# Designing an antibody Fv against a bacterial PadR regulator

The target is the bacterial Transcription regulator PadR N-terminal domain-containing protein.

Target sequence: MIKTNLSYYENWIVQARKGLLELMILNRLNKKGECYGYELVKELIAIPGSGLSEGTVYPLLSRLRVQGLVKTSLKESDEGPARKYYSLTGSGEETLNLMNEYWKTLISAE

Starting Fv, with each chain numbered sequentially: VH: EVQLVESGGGLVQPGGSLRLSCAASGFTFSSYQMHWVRQAPGKGLEWVAGINPKSGYAYYADSVKGRFTISADTSKNTAYLQMNSLRAEDTAVYYCARLSVEDLVSFEYWGQGTLVTVSS VL: DIQMTQSPSSLSASVGDRVTITCRASQDTDEFAAWYQQKPGKAPKLLISWNDKLESGVPSRFSGSGSGTDFTLTISSLQPEDFATYYCQQLFHDTFTFGQGTKVEIK

This is the structural model for those sequences.
Amino acid sequence: MIKTNLSYYENWIVQARKGLLELMILNRLNKKGECYGYELVKELIAIPGSGLSEGTVYPLLSRLRVQGLVKTSLKESDEGPARKYYSLTGSGEETLNLMNEYWKTLISAE
Amino acid sequence: EVQLVESGGGLVQPGGSLRLSCAASGFTFSSYQMHWVRQAPGKGLEWVAGINPKSGYAYYADSVKGRFTISADTSKNTAYLQMNSLRAEDTAVYYCARLSVEDLVSFEYWGQGTLVTVSS
Amino acid sequence: DIQMTQSPSSLSASVGDRVTITCRASQDTDEFAAWYQQKPGKAPKLLISWNDKLESGVPSRFSGSGSGTDFTLTISSLQPEDFATYYCQQLFHDTFTFGQGTKVEIK
């Protein structure tokens, strides 16, 4: 098929993004601790050249929460409705450490 | 027991004004956000406005911004909705509702509603 | 802002039937859904919070589930008193949004 190499690259980038974005989200939570979800999503969308949207990022956050790697808490705000915050669980920290070690292994093998 | 009693509904001409009250009892008023949710005849529920009584911060649905003002008087355990520049599409039963402190999303207590009719 | 679309808009069912009502958010915001029952001439009553938590005094035949964009309310064995309109609801950022409602008629 004439579109094999472009099709393959486009599919590969979609696959790579799913894993890389989850890793990025977990690392950001690890560095910052608890993050206001609305602002976290806005920051990720604003990454230059990312092409990310709320429709891309929120499903990843939802999957991480359902899998028990992140947790949410609601906090009252003096300036509006409750704010939803994301943070790592203990399982999330352990999983992130394994992910980072695997990534280092793959990169170092070259 | 928690009670919310709305009052102040009635017939008003387009462009007119009306002030609704929600008298609350049976709970520490300042500890809960108070909200207004309306329902046009034969239609579904539409959130209108909410207020955090501790901070006094008020927020609104786009459909009413600039025309409606929610307020609360903690000394009277009462929330208010001042409605200005009324339009026919504002015709509805207006409920006051108390936001849950457990999930901060759902409305666990509602008043009986008060009818506002905007008609020539 | 998000929209909540309920399906079906209305239904008729017999006493004892299993009834399922769905609610779809226009985008995934990783928010929980709440469910309300409203009988004619009455204020809404909260049934379910946190997608699946039954509120106090709500019969166990009611249950909720869902995640992402798709949420469901199930009545496992419909009773005559369950004739009502049902609404789903979420909060996203600073806006509370209700579904358009599902009218359940008992026949």

All structures and binding outcomes here are computed rather than measured.

## Step 1: Light H93L

We begin in CDR-L3, trading a polar ring for leucine. The starting design cannot be placed reliably on the target, so light H93 has no known partners. Introducing H93L decreases the predicted affinity. The variant's placement is just as uncertain, leaving no contacts to explain the drop, and we keep the starting sequence as the working design.

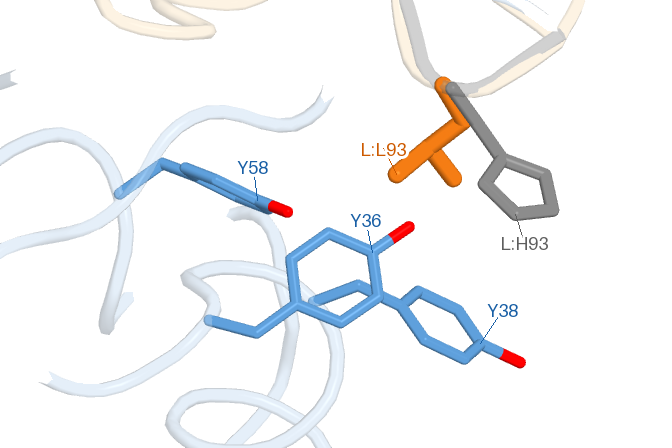
Light H93L near target Y36, Y38 and Y58, with the old side chain gray, the new one orange and target residues blue. Here and below, any dashes link polar atoms that lie close in one sampled model; some don't hold up in repeat predictions, and the text doesn't count them.

## Step 2: Heavy Y59L/heavy D103I/light H93M

Three residues in CDR-H2, CDR-H3 and CDR-L3, none with established contacts, become aliphatic or sulfur-bearing hydrophobes. When it comes to this trio, predicted binding gets worse. No dependable complex emerges, we cannot single out a cause, and all three changes are dropped.

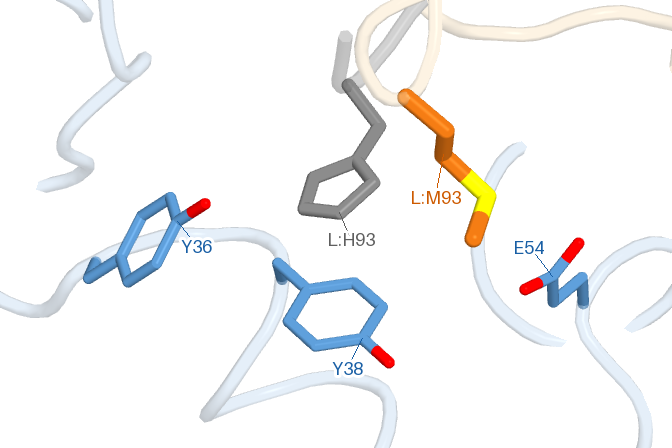
Light H93M with target Y36, Y38 and E54.

## Step 3: Light D94L

This change replaces a CDR-L3 acid, whose partners are likewise unknown, with leucine. The computed verdict is detrimental. The Fv still has no settled position on the target, so there is no structural explanation, and the working design stands.

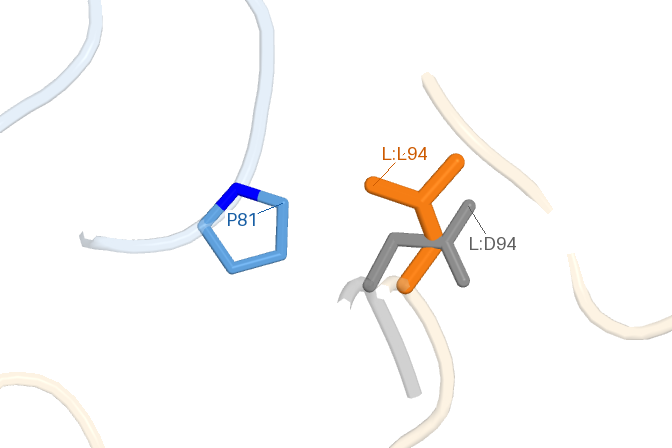
Light D94L beside target P81.

## Step 4: Heavy D103S/light F32Y/light D94L

Light D94L returns, joined by an acid-to-serine change in CDR-H3 and an added hydroxyl in CDR-L1. None of the old residues has a defined contact. Predicted binding after these changes is far stronger, and this becomes the working design.

We now have a credible complex. Light L94 rests against target P81, a natural nonpolar partner, while heavy S103 only grazes target L74 and light Y32 grazes target R65. Shedding two negative charges may ease the approach to a target loop carrying E76, D78 and E79. D94L was not enough alone, however, and we cannot apportion the credit.

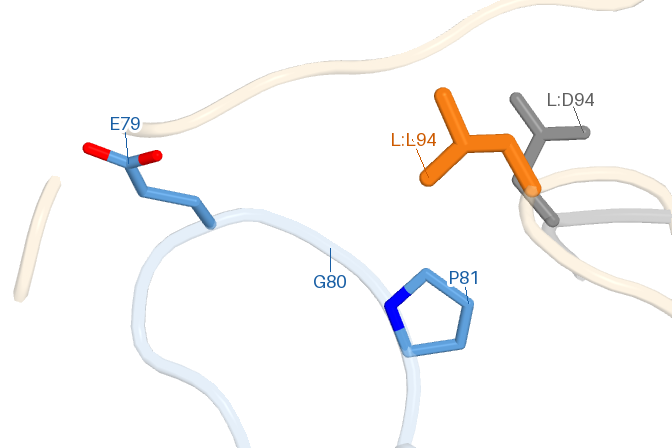
Light D94L with target E79, G80 and P81.

## Step 5: Light Q27Y

Light Q27, in CDR-L1, hydrogen-bonds to E54 on a target helix. Q27Y is a probable large improvement in the model, and we carry it forward.

Tyrosine keeps the hydrogen bond and also lies against target E54 and G55. Glycine leaves the helix surface open, which likely suits a flat ring. Neighbors gain too: light D28 hydrogen-bonds to target S62, light D30 meets target R65, and light H93 settles against target E54.

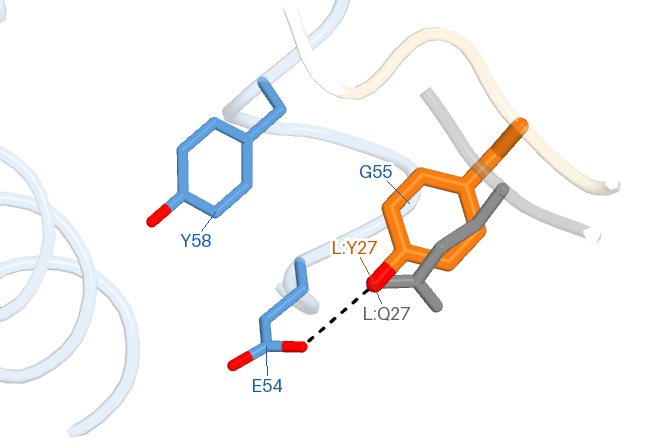
Light Q27Y with target E54, G55 and Y58.

## Step 6: Heavy L104I/light T29I/light Y32P

Heavy L104, in CDR-H3, sits against target L74, E76 and A82. In CDR-L1, light T29 brushes target Y58 and light Y32 brushes target R65. Introducing the three changes decreases the predicted affinity, so none is kept.

Heavy I104 retains the same partners, light I29 makes fuller contact with target Y58, and light P32 just reaches target L74. Light F92 also gains contact with target E54. These contacts do not explain the loss. Proline might strain CDR-L1, but it is not tested alone.

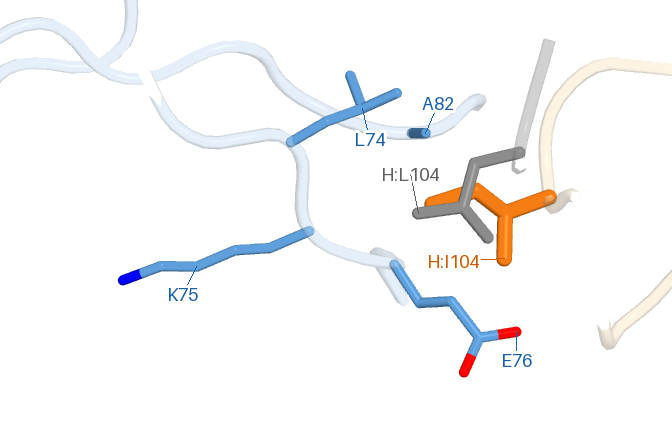
Heavy L104I with target L74, K75, E76 and A82.

## Step 7: Light T29R

The small threonine that brushes target Y58 now becomes a long, positive arginine. With T29R, modelled binding gets worse, and we keep threonine.

Light R29 looks productive, forming a salt bridge with target E54, leaning on target Y58 and making a backbone hydrogen bond with target K84. Light Y27 also reaches target Y58. But light H93 loses target E54 and Y58 and turns to target Y36. The new contacts probably cost more in neighboring interactions than they return.

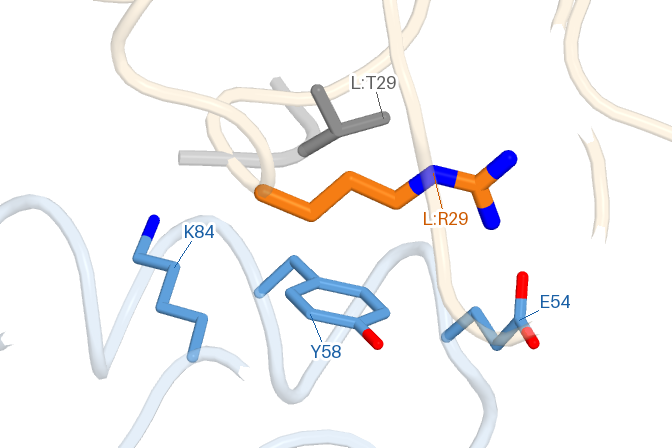
Light T29R with target E54, Y58 and K84.

## Step 8: Light D30Y

Light D30, in CDR-L1, forms salt bridges with target R65 and K84, bridging a helix and a strand. It also touches target S62, hydrogen-bonds to target Y86 and makes a backbone hydrogen bond with target K84. The computed verdict on D30Y is strongly detrimental, and aspartate stays.

Tyrosine keeps the backbone bond and still contacts target R65, now with a hydrogen bond. Both salt bridges and the bond to target Y86 vanish, and light D28 leaves target P59. This positive patch appears to need a compact negative partner.

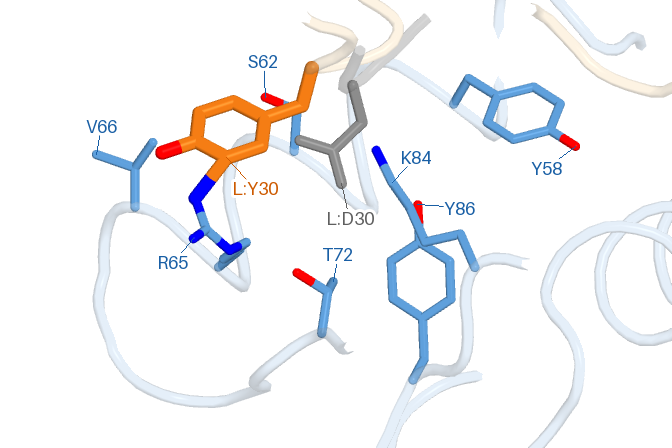
Light D30Y with target S62, R65, K84 and Y86.

## Step 9: Heavy E102S

Heavy E102 lies in CDR-H3 and has no lasting contact with the target. Predicted binding after E102S is about the same. Serine finds no partner either, suggesting that this position contributes little. The working design is unchanged.

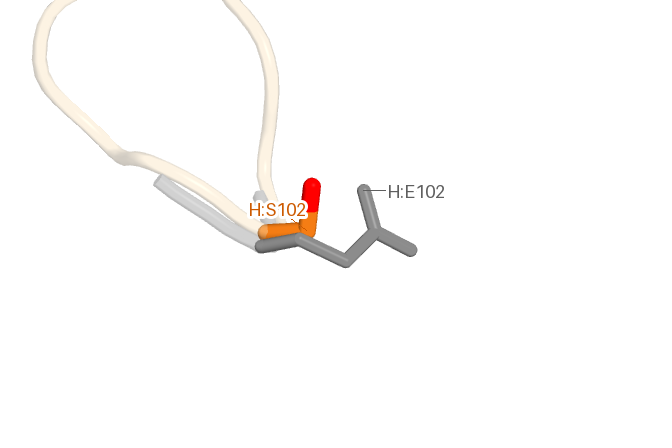
Heavy E102S, with no target residue near enough to draw.

## Step 10: Light L91M

Light L91, in CDR-L3, rests against P81 in the target's loop. L91M is a probable wash in the model, so leucine remains. Methionine preserves that contact and extends to target A82. Either hydrophobic side chain seems to cover the proline adequately.

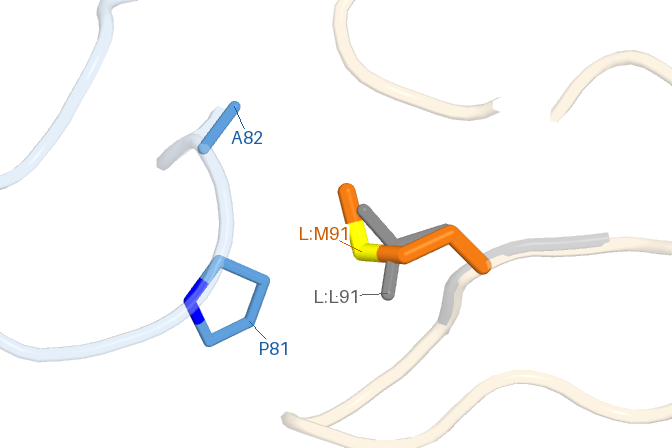
Light L91M with target P81 and A82.

## Step 11: Heavy S103M/light D30R/light F92W

Heavy S103 grazes target L74, light D30 pairs with target R65 and K84, and light F92 in CDR-L3 lies against target Y58. Introducing these changes sharply decreases the predicted affinity, and we discard them.

The complex can no longer be modelled with confidence. D30R is the natural suspect, since it would put a positive charge between two others, but the accompanying changes may also contribute.

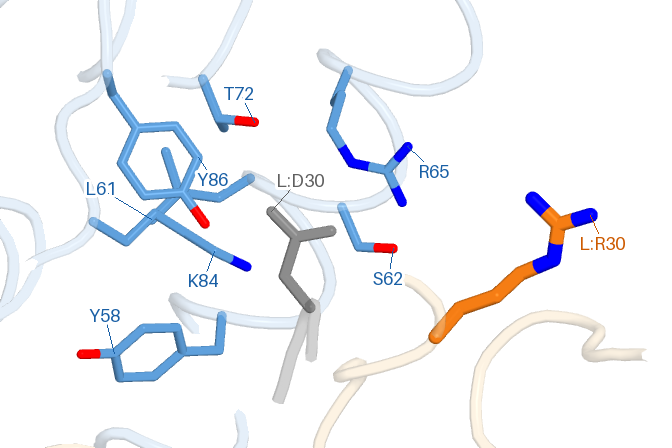
Light D30R, overlaid on the earlier design's pose, with target S62, R65, K84 and Y86.

## Step 12: Heavy S103R

Here the serine at the fringe of target L74 becomes arginine. With S103R, predicted binding stays about where it was, and serine is retained.

Arginine also only skims target L74. Light Y32 gains contact with that leucine as light W50 loses it, and light D30 adds a hydrogen bond to target S62. Such a peripheral position can apparently accommodate very different sizes.

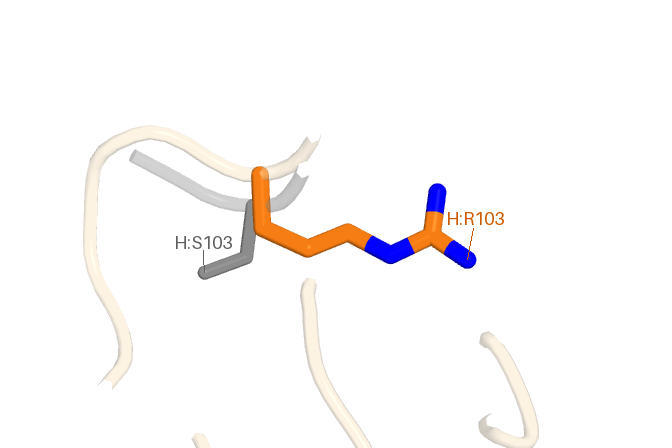
Heavy S103R, with no target residue close enough to appear.

## Step 13: Light L91D

We return to the light-chain leucine resting on target P81 and substitute an acid. The computed verdict is strongly detrimental, so the change is dropped.

Light D91 makes no persistent target contact. Aspartate is shorter and costly to strip of water, and proline offers it no compensating partner. Together with step 10, this suggests that the position needs a nonpolar side chain.

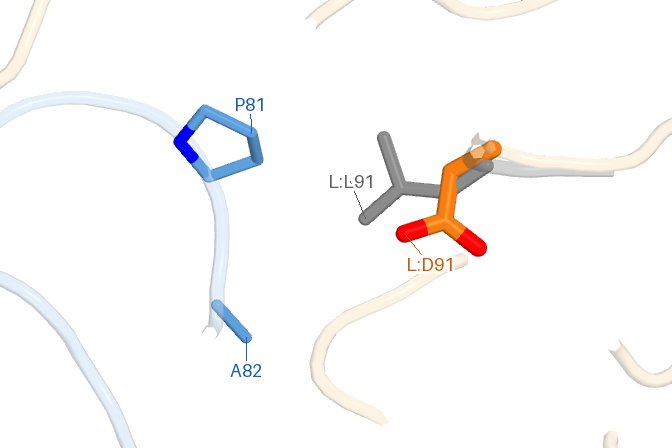
Light L91D with target P81 and A82.

## Step 14: Heavy S55A

Heavy S55, in CDR-H2, touches target D78 and hydrogen-bonds to its backbone. Predicted binding after S55A is essentially the same, and we stay with serine. Alanine keeps the contact but loses the bond, which may be worth little because water can satisfy the same backbone group.

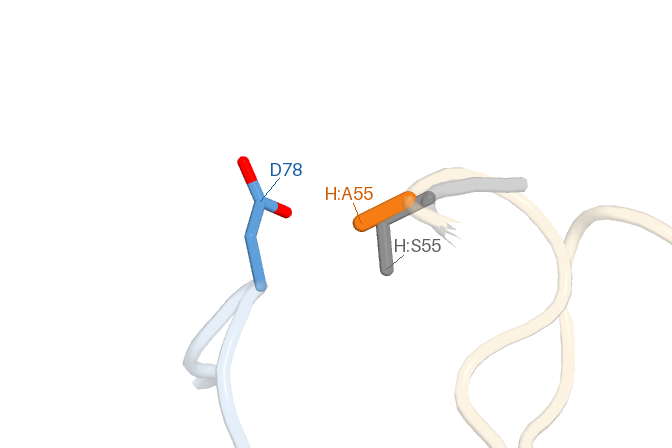
Heavy S55A beside target D78.

## Step 15: Light D28V

Light D28, in CDR-L1, lies against target P59 and hydrogen-bonds to target S62. D28V is a probable severe impairment in the model, and it is not kept.

Valine still meets target P59 but cannot bond to the serine. Light D30 also loses its bond to target Y86, and light H93 no longer nestles against target E54. Unlike the bond in step 14, this one may help position the surrounding interface.

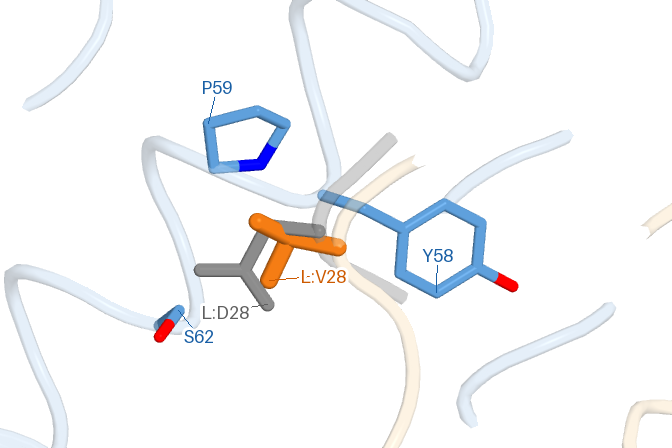
Light D28V with target Y58, P59 and S62.

## Step 16: Heavy L104I/light T29R/light E31D

Heavy L104 contacts target L74, E76 and A82, light T29 brushes target Y58, and light E31 in CDR-L1 forms a salt bridge with target K84. Introducing this combination greatly decreases the predicted affinity, so the working design stands.

Heavy I104 keeps its partners, and light R29 only grazes target Y58 this time. The shorter light D31 scarcely reaches target K84, and light D30 loses its salt bridge there too. Losing both charge pairs is a plausible cause, though we cannot pin it on E31D, especially as T29R is unfavorable alone.

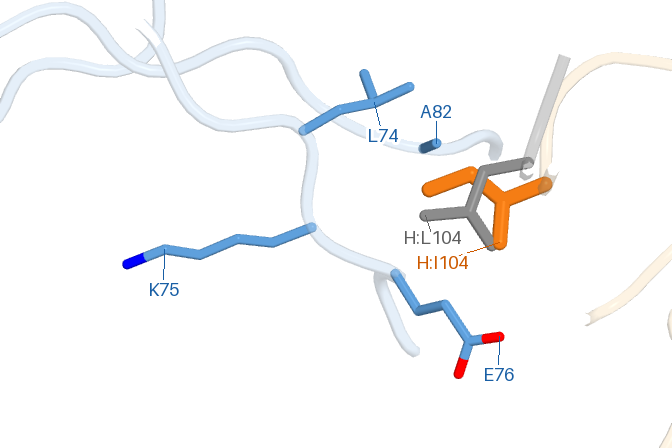
Heavy L104I with target L74, K75, E76 and A82.

## Step 17: Light H93L

The change from step 1 is now made in the working design, where light H93 contacts target Y38, E54 and Y58 and hydrogen-bonds to E54. This time predicted binding gets better, and we keep it.

Leucine retains all three neighbors without the hydrogen bond, and light Y27 loses its own bond to target E54. Meanwhile light L94 reaches target Y38, and heavy L104 reaches target K75. A nonpolar side chain probably fits better between the two target tyrosines. The contrast with step 1 suggests that this benefit depends on an interface already being in place.

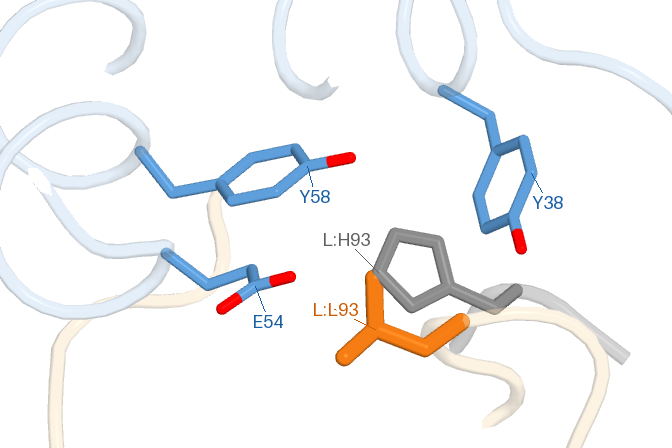
Light H93L with target Y38, E54 and Y58.

## The resulting design

The step 17 design is the best overall, with a confidently modelled interface and far stronger predicted binding than the start. It carries heavy D103S and light Q27Y/F32Y/H93L/D94L.

Final sequence: VH: EVQLVESGGGLVQPGGSLRLSCAASGFTFSSYQMHWVRQAPGKGLEWVAGINPKSGYAYYADSVKGRFTISADTSKNTAYLQMNSLRAEDTAVYYCARLSVESLVSFEYWGQGTLVTVSS VL: DIQMTQSPSSLSASVGDRVTITCRASYDTDEYAAWYQQKPGKAPKLLISWNDKLESGVPSRFSGSGSGTDFTLTISSLQPEDFATYYCQQLFLLTFTFGQGTKVEIK

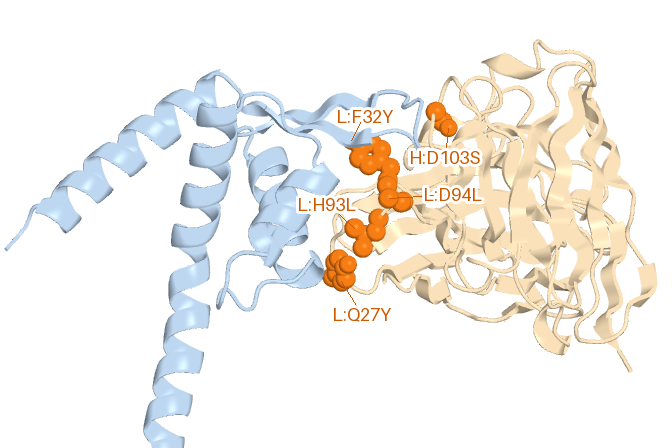
The final complex, with the target pale blue, the Fv pale orange and side chains that differ from the start as orange spheres.

## What this target wants

The predictions favor an acidic CDR-L1 facing the target's polar patch: aspartate at light 30 for target R65, K84 and Y86, aspartate at light 28 for target S62 and, less certainly, glutamate at light 31 for target K84. Beside these, they favor tyrosine at light 27 over target E54 and G55.

In CDR-L3 they favor nonpolar side chains: leucine or methionine at light 91 against target P81, and leucine at light 93 between target Y38 and Y58. Light L94, F92 and F96 extend this surface. Heavy Q33, Y57 and Y59 meet the target loop around G80, while heavy L104 and light W50 cover target L74, though their individual contributions remain untested. Heavy 55, 102 and 103 tolerate the single changes tried in the working design.

The predictions argue against replacing the acids at light 28 and 30, putting an acid at light 91, or placing arginine at light 29, even when it offers a new salt bridge.